Engineer: The target is BgtE-20051, from Blumeria graminis: MKFIHFTKATTILSLFTSLCATQAVNDGYAMFNCHGVIFYSESVFASAAKAHSLTLGQVNHYPIEIISSTFSGQSPHRLFPMVLDTEVYQGGPLSYFFVVVDRNGREQGLVFNTQNGYQPCQLIL
The starting design is a 64-residue minibinder: QFVFQFDVDEPYFREALFAVLMMMSTEEARELVEYMINEFKLTDEQQQKVIDTYEEALEEKASQ

Modelled complex:
């Protein structure tokens, strides 16, 4: 994962291939606010598709299956890690953010894993 | 691309910032924290929360 710093060019940050000037086109729209961390629609839907299509545990123990009465859609649900860029989680260090899908692969929101359990992220309208 | 739109007084602020910092390199984490401190008019207390969270992340990274 890389942090892209959209600023005037500096020697260190100018090694990156892109600036954030056109990012809305590449990422879709801002879809979830996870306590300040913004996830974009293209990343959310791509991650949800992987959560549904992969075999349970196929990527570093994910997706996982849960039984939940708090999510809409049809149980069981699956969780799959979100990443901070436009890519889909492919292994490596876990984020604390997960996409939730129902058994039909329909996205049911994002959650933030905290010491108090999974806390929902806010859908941006 | 990465966007962090934060409220330092939100209940899960420190946990969210910590999670973000753990998902980047030490240099990237320093740059993010410097950006937050320099570009937002944080109170001294809010700034201390950001710094404390950064130091916690550095300790966790060092322990791994």
């Amino acid at each position: 994962m890389k942090f892209i710093h959209f600023t005037k060019a500096t020697t260190i940050l100018s090694l990156f291939t892109s600036l954030c000037a056109t990012q809305a086109v590449n990422d879709g729209y801002a879809m979830f606010n996870c306590h300040g961390v913004i996830f974009y629609s293209e990343s959310v839907f791509a991650s949800a598709a992987k959560a549904h299509s992969l075999t349970l545990g196929q990527v570093n123990h994910y997706p996982i299956e849960i039984i939940s009465s708090t999510f809409s859609g049809q149980s069981p649900h699956r969780l799959f890690p979100m990443v901070l860029d436009t890519e889909v989680y492919q292994g490596g260090p876990l984020s604390y953010f997960f996409v939730v899908v129902d058994r039909n692969g329909r996205e049911q929101g994002l959650v933030f894993n905290t010491q108090n359990g999974y806390q929902p992220c806010q859908l941006i309208l | 691309q990465f966007v962090f739109q934060f409220d330092v007084d939100e209940p899960y602020f420190r946990e969210a910032l910590f999670a973000v910092l753990m998902m980047m390199s030490t240099e990237e984490a320093r740059e993010l924290v410097e950006y937050m401190i320099n570009e937002f008019k944080l109170t001294d207390e809010q700034q201390q929360k950001v710094i404390d969270t950064y130091e916690e992340a550095l300790e966790e990274k060092a322990s791994q």
What is the site like?

Analyst: It combines target strand residues, including Val37, Ile38, Tyr40, Phe97 and Phe112, with loop residues such as Ile4, His35, Leu84 and Tyr96. The starting design has no reliable placement on the target. Every structure and effect here is computed, not measured.

Engineer: Round one is Phe4Asn, in the binder's opening loop. What happens?

Analyst: It is predicted to diminish binding. An aromatic ring becomes a small polar amide, but neither version docks convincingly, so contacts offer no explanation.

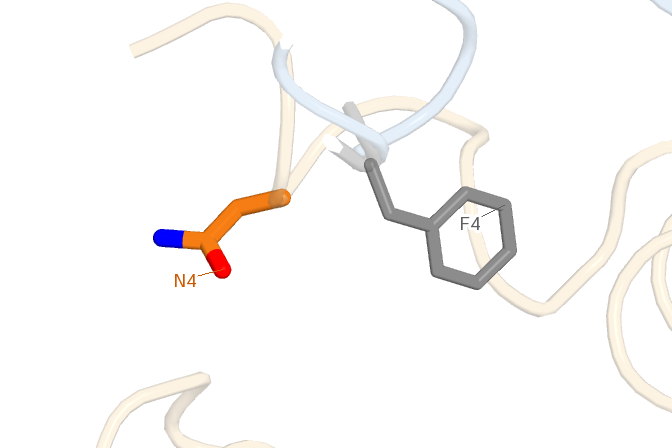
Phe4Asn, with the old binder overlaid on the new pose and no target residue near enough to draw; close-ups show old side chains gray, new ones orange and target residues blue. Each close-up shows one of several predicted models, with close polar atoms joined by dashes; the discussion ignores those that don't recur across predictions.

Engineer: What about Met23Leu/Glu28Ala, in the first and second helices?

Analyst: The pair is predicted to diminish binding. The pose remains uncertain, and the effects of branching one side chain and uncharging the other cannot be separated.

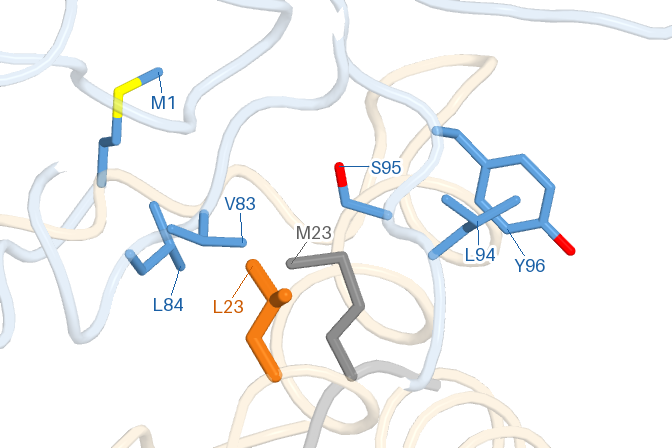
Met23Leu, with target residues including Val83, Leu84 and Tyr96.

Engineer: And Glu10His, in the opening loop?

Analyst: Predicted binding diminishes. An imidazole replaces the acid, still without a trustworthy interface to interpret.

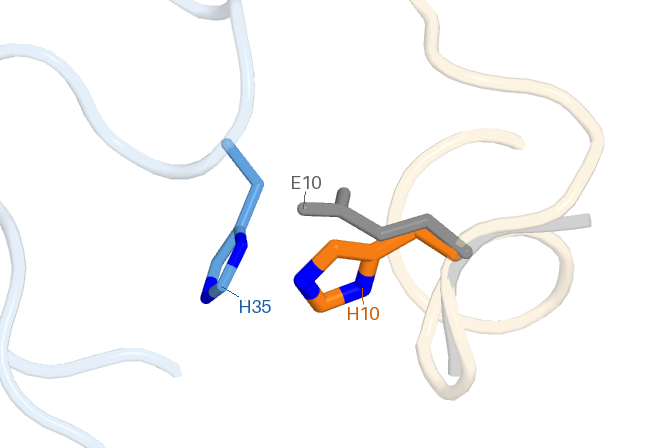
Glu10His near target His35, with the old binder overlaid on the new pose.

Engineer: How does Phe18Lys/Met23Glu fare?

Analyst: It is expected to diminish binding. Both mutations charge hydrophobic positions in the first helix, but with no settled pose the cause stays open.

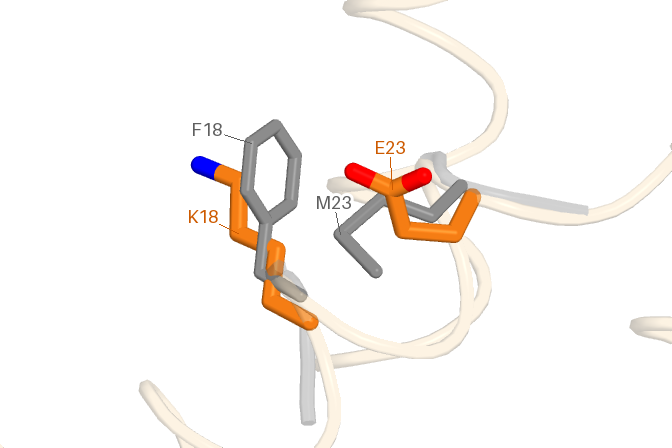
Phe18Lys/Met23Glu, with the old binder overlaid on the new pose and no target residue near enough to draw.

Engineer: What does Phe40Met do, in the loop after the second helix?

Analyst: It is predicted to boost binding greatly, and gives the new working design. A credible pose appears, with Met40 against target Ile4. Flexible methionine may fit that branched hydrocarbon better than a rigid ring, though there is no dependable earlier pose for comparison.

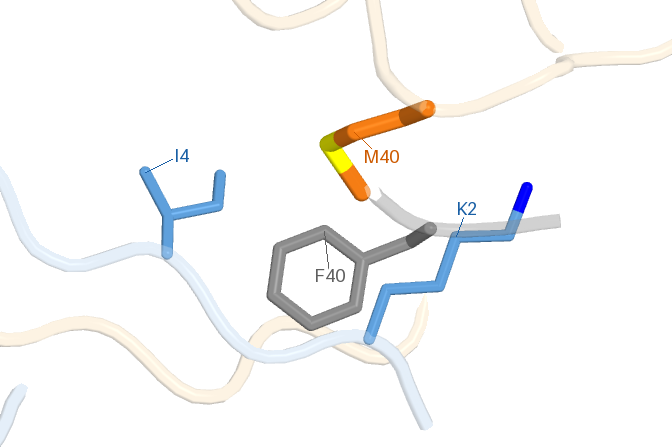
Phe40Met, with target Lys2 and Ile4.

Engineer: With Met40 in place, what about Phe18Lys alone?

Analyst: That is predicted to diminish binding. Phe18 rests on target Tyr96, whereas lysine finds no lasting partner. Binder Ala19 also loses Tyr96, and Met23 loses target Val83. The aromatic pairing probably helps seat the first helix.

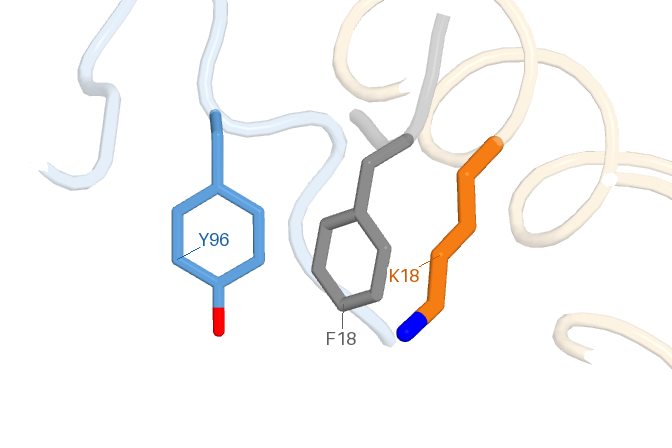
Phe18Lys, with target Tyr96.

Engineer: And Val3Leu, in the opening loop?

Analyst: The prediction is a boost in binding, so Leu3 joins the working design. Both residues make a backbone hydrogen bond with target Ile38 and lie against Ile38 and Tyr40. Leucine's longer reach may cover that surface better, though the unchanged partners leave this a guess.

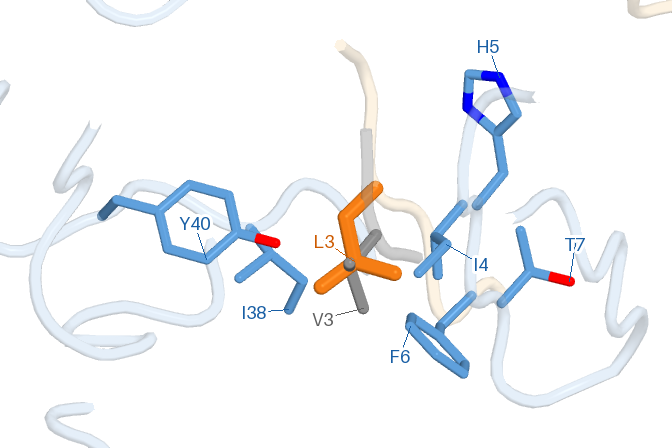
Val3Leu, with target residues including Ile38 and Tyr40.

Engineer: Gln5Asn/Glu10Asp shortens two side chains in that loop. What follows?

Analyst: Together they are predicted to boost binding, and both carry forward. Asn5 keeps the backbone hydrogen bond with target Gly36 but gives up packing against Ile38. Asp10, like glutamate, touches and hydrogen-bonds to target His35, while binder Met23 gains target Tyr96. Shorter side chains may cost less to immobilize, but neither mutation can be credited alone.

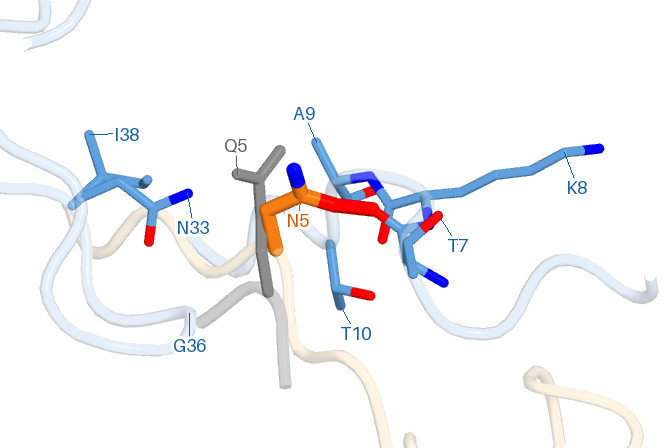
Gln5Asn, with target residues including Gly36 and Ile38.

Engineer: What about Ala16His/Glu28Tyr, one in each of the first two helices?

Analyst: This is predicted to diminish binding sharply. Binder Ala16 nestles against target His35 and Phe112, while Glu28 only grazes target Phe16. After the change, no reliable pose remains. Crowding at position 16 is plausible, but the tyrosine could contribute too.

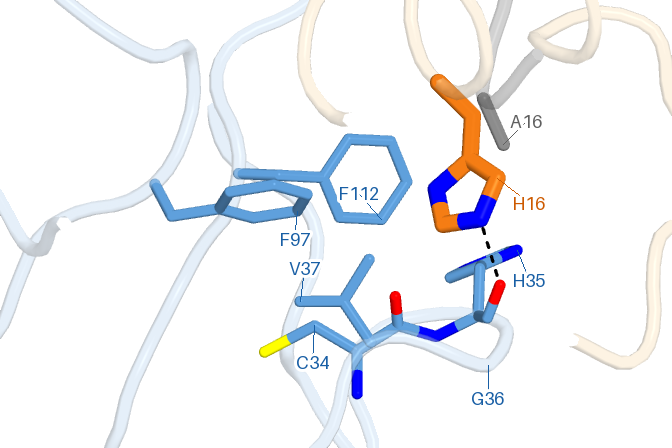
Ala16His, with target residues including His35, Val37 and Phe112.

Engineer: How does Gln1Arg do at the binder's tip?

Analyst: Predicted binding is essentially unchanged, so glutamine stays. Gln1 touches target Asp85; in a shifted pose, arginine meets target Thr17 and Leu19 and forms a salt bridge with Asp27. Binder Ala16 loses target His35 and Met23 loses Tyr96, perhaps offsetting that gain.

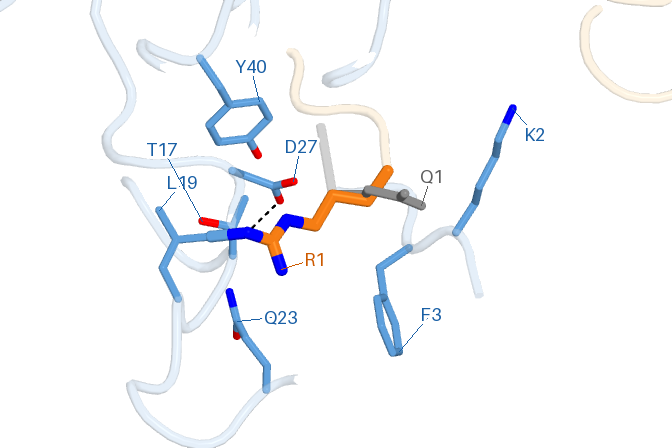
Gln1Arg, with target residues including Thr17, Leu19 and Asp27.

Engineer: And Arg30Lys, in the second helix?

Analyst: Binding is expected to stay about level, and the mutation is dropped. The pose moves, but the charge is conserved and neither side chain consistently reaches the target.

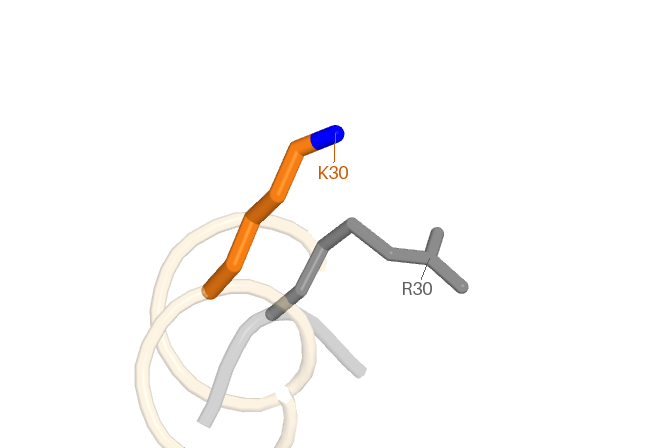
Arg30Lys, with no target residue near enough to draw.

Engineer: What comes of Val8Glu, in the opening loop?

Analyst: It makes little predicted difference and is not kept. Valine has no stable partner, while glutamate forms a salt bridge with target Lys2. As the pose shifts, binder Gln1 hydrogen-bonds to target His5 and touches Thr7, and binder Phe2 pairs backbones with target Phe6. These additions may merely repay the cost of shedding water from polar groups.

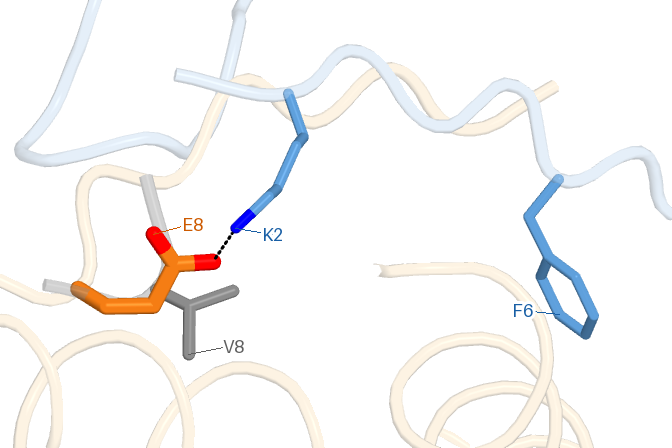
Val8Glu, with target Lys2 and Phe6.

Engineer: What about Val20Trp, in the first helix?

Analyst: Binding is predicted to diminish greatly. Tryptophan touches the same target residues as valine, Val37 and Leu84, but the binder repositions. Its Phe4 loses Val37, and Met22 and Met23 lose target Tyr96, although its Phe6 gains target His35 and Met23 gains Phe39. The indole is probably too bulky for this spot.

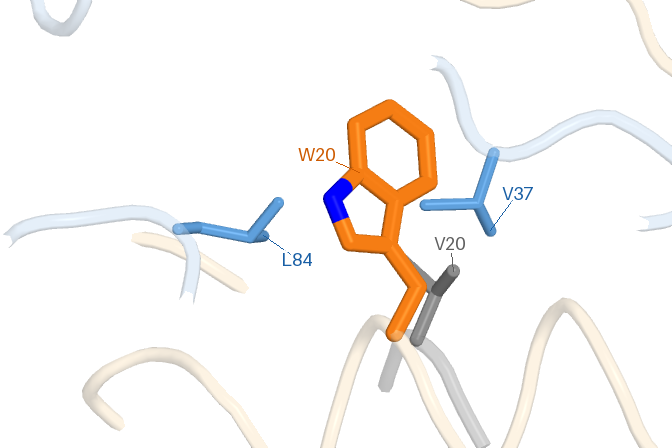
Val20Trp, with target Val37 and Leu84.

Engineer: And Asp10Ser/Glu15Leu, in the opening loop and first helix?

Analyst: The pair is predicted to diminish binding steeply. Serine loses Asp10's hold on target His35. Leucine keeps target Phe112 and Thr114 and adds Tyr96, but cannot make Glu15's hydrogen bond to the target Gln115 backbone. The pose shifts, and binder Ala16, Ala19 and Met22 lose contacts while Phe2 gains some. The missing hydrogen bonds likely matter, in unknown proportions.

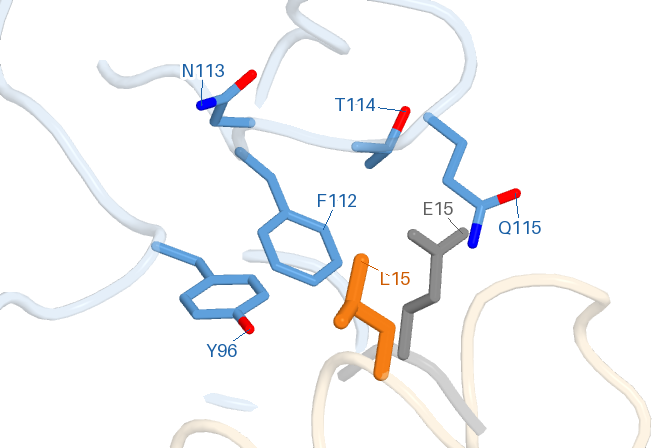
Glu15Leu, with target residues including Tyr96, Phe112, Thr114 and Gln115.

Engineer: What does Phe2Lys do, near the binder's tip?

Analyst: It is predicted to boost binding and enters the working design. Phenylalanine lies against target Phe16, Leu84 and Asp85; lysine instead makes a hydrogen bond from its backbone to target Tyr40. The pose shifts, costing binder Leu3 its packing on target Ile38 and Met23 its contact with Tyr96. Removing the ring may let the loop settle more comfortably, but the contacts do not fully explain the gain.

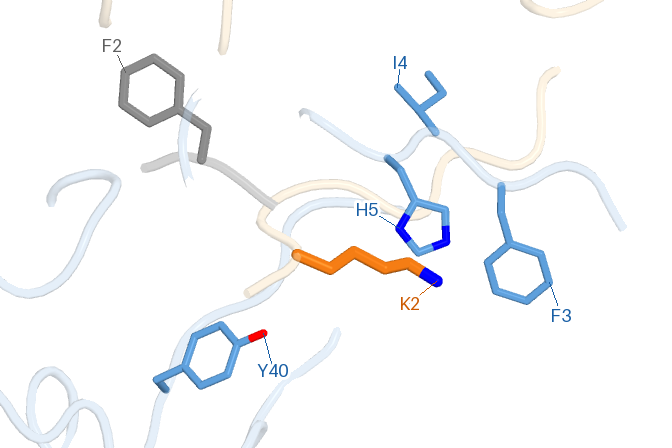
Phe2Lys, with the old binder overlaid on the new pose and target Phe3, Ile4, His5 and Tyr40.

Engineer: How about Phe4Trp, in the same loop?

Analyst: Predicted binding diminishes. Binder Phe4 sits against target Phe6 and Val37, whereas tryptophan just brushes target Gly36 and Ile38. The binder moves, and its Met22 loses target Tyr96. The larger ring seems unable to take phenylalanine's place.

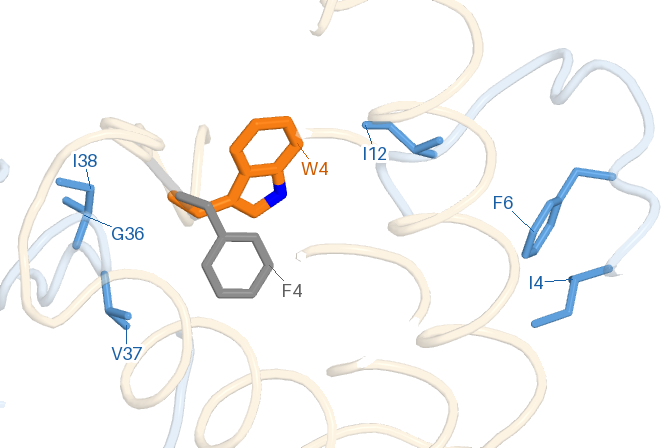
Phe4Trp, with target residues including Phe6, Gly36, Val37 and Ile38.

Engineer: And Gln1Arg, now beside Lys2?

Analyst: Binding is predicted to remain much the same, so Gln1 stays. Both residues touch target Asp27 and Tyr40, and arginine adds salt bridges with Asp27 and Asp85 in a shifted pose. Charge pairs at a chain end may gain little because water competes for them.

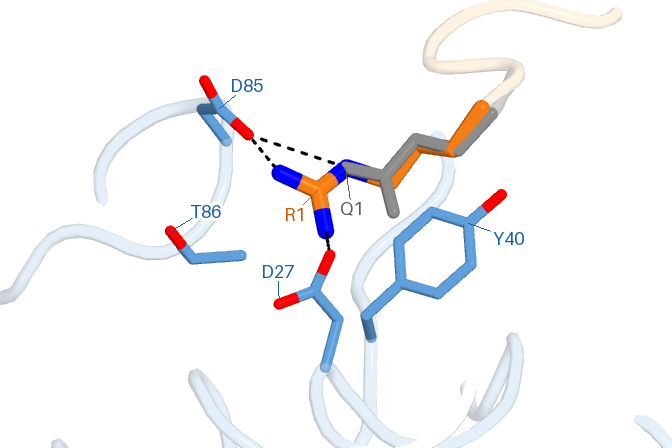
Gln1Arg, with target Asp27, Tyr40, Asp85 and Thr86.

Engineer: Which design comes out best overall?

Analyst: The one carrying Phe2Lys/Val3Leu/Gln5Asn/Glu10Asp/Phe40Met, with a confidently modelled interface and far stronger predicted binding than the start: QKLFNFDVDDPYFREALFAVLMMMSTEEARELVEYMINEMKLTDEQQQKVIDTYEEALEEKASQ

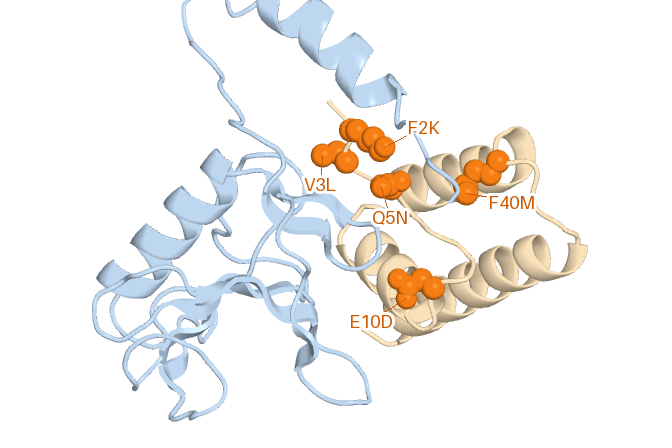
The final complex, with the target pale blue, the binder pale orange and side chains that differ from the start as orange spheres.

Engineer: So what does this target want from a binder?

Analyst: The predictions favor an opening loop that pairs with the target's backbone, Leu3 with Ile38 and Asn5 with Gly36, with binder Lys2 preferred over phenylalanine. Binder Phe4 and Phe6 supply rings against target Val37, and flexible Met40 joins Tyr35 and Met36 around target Ile4.

In the first helix, they favor aromatic Phe18 on target Tyr96, small Ala16 and Ala19 against Phe112, compact Val20 against Val37 and Leu84, and hydrophobic Met23 by Val83 and Phe97. They also favor hydrogen-bond acceptors at binder positions 10 and 15, for target His35 and the Gln115 backbone, although evidence there and at position 16 comes largely from paired mutations.

They disfavor tryptophan at binder positions 4 and 20, lysine at 18, and removing both acceptors together. Added salt bridges from positions 1 and 8 bring no clear predicted benefit.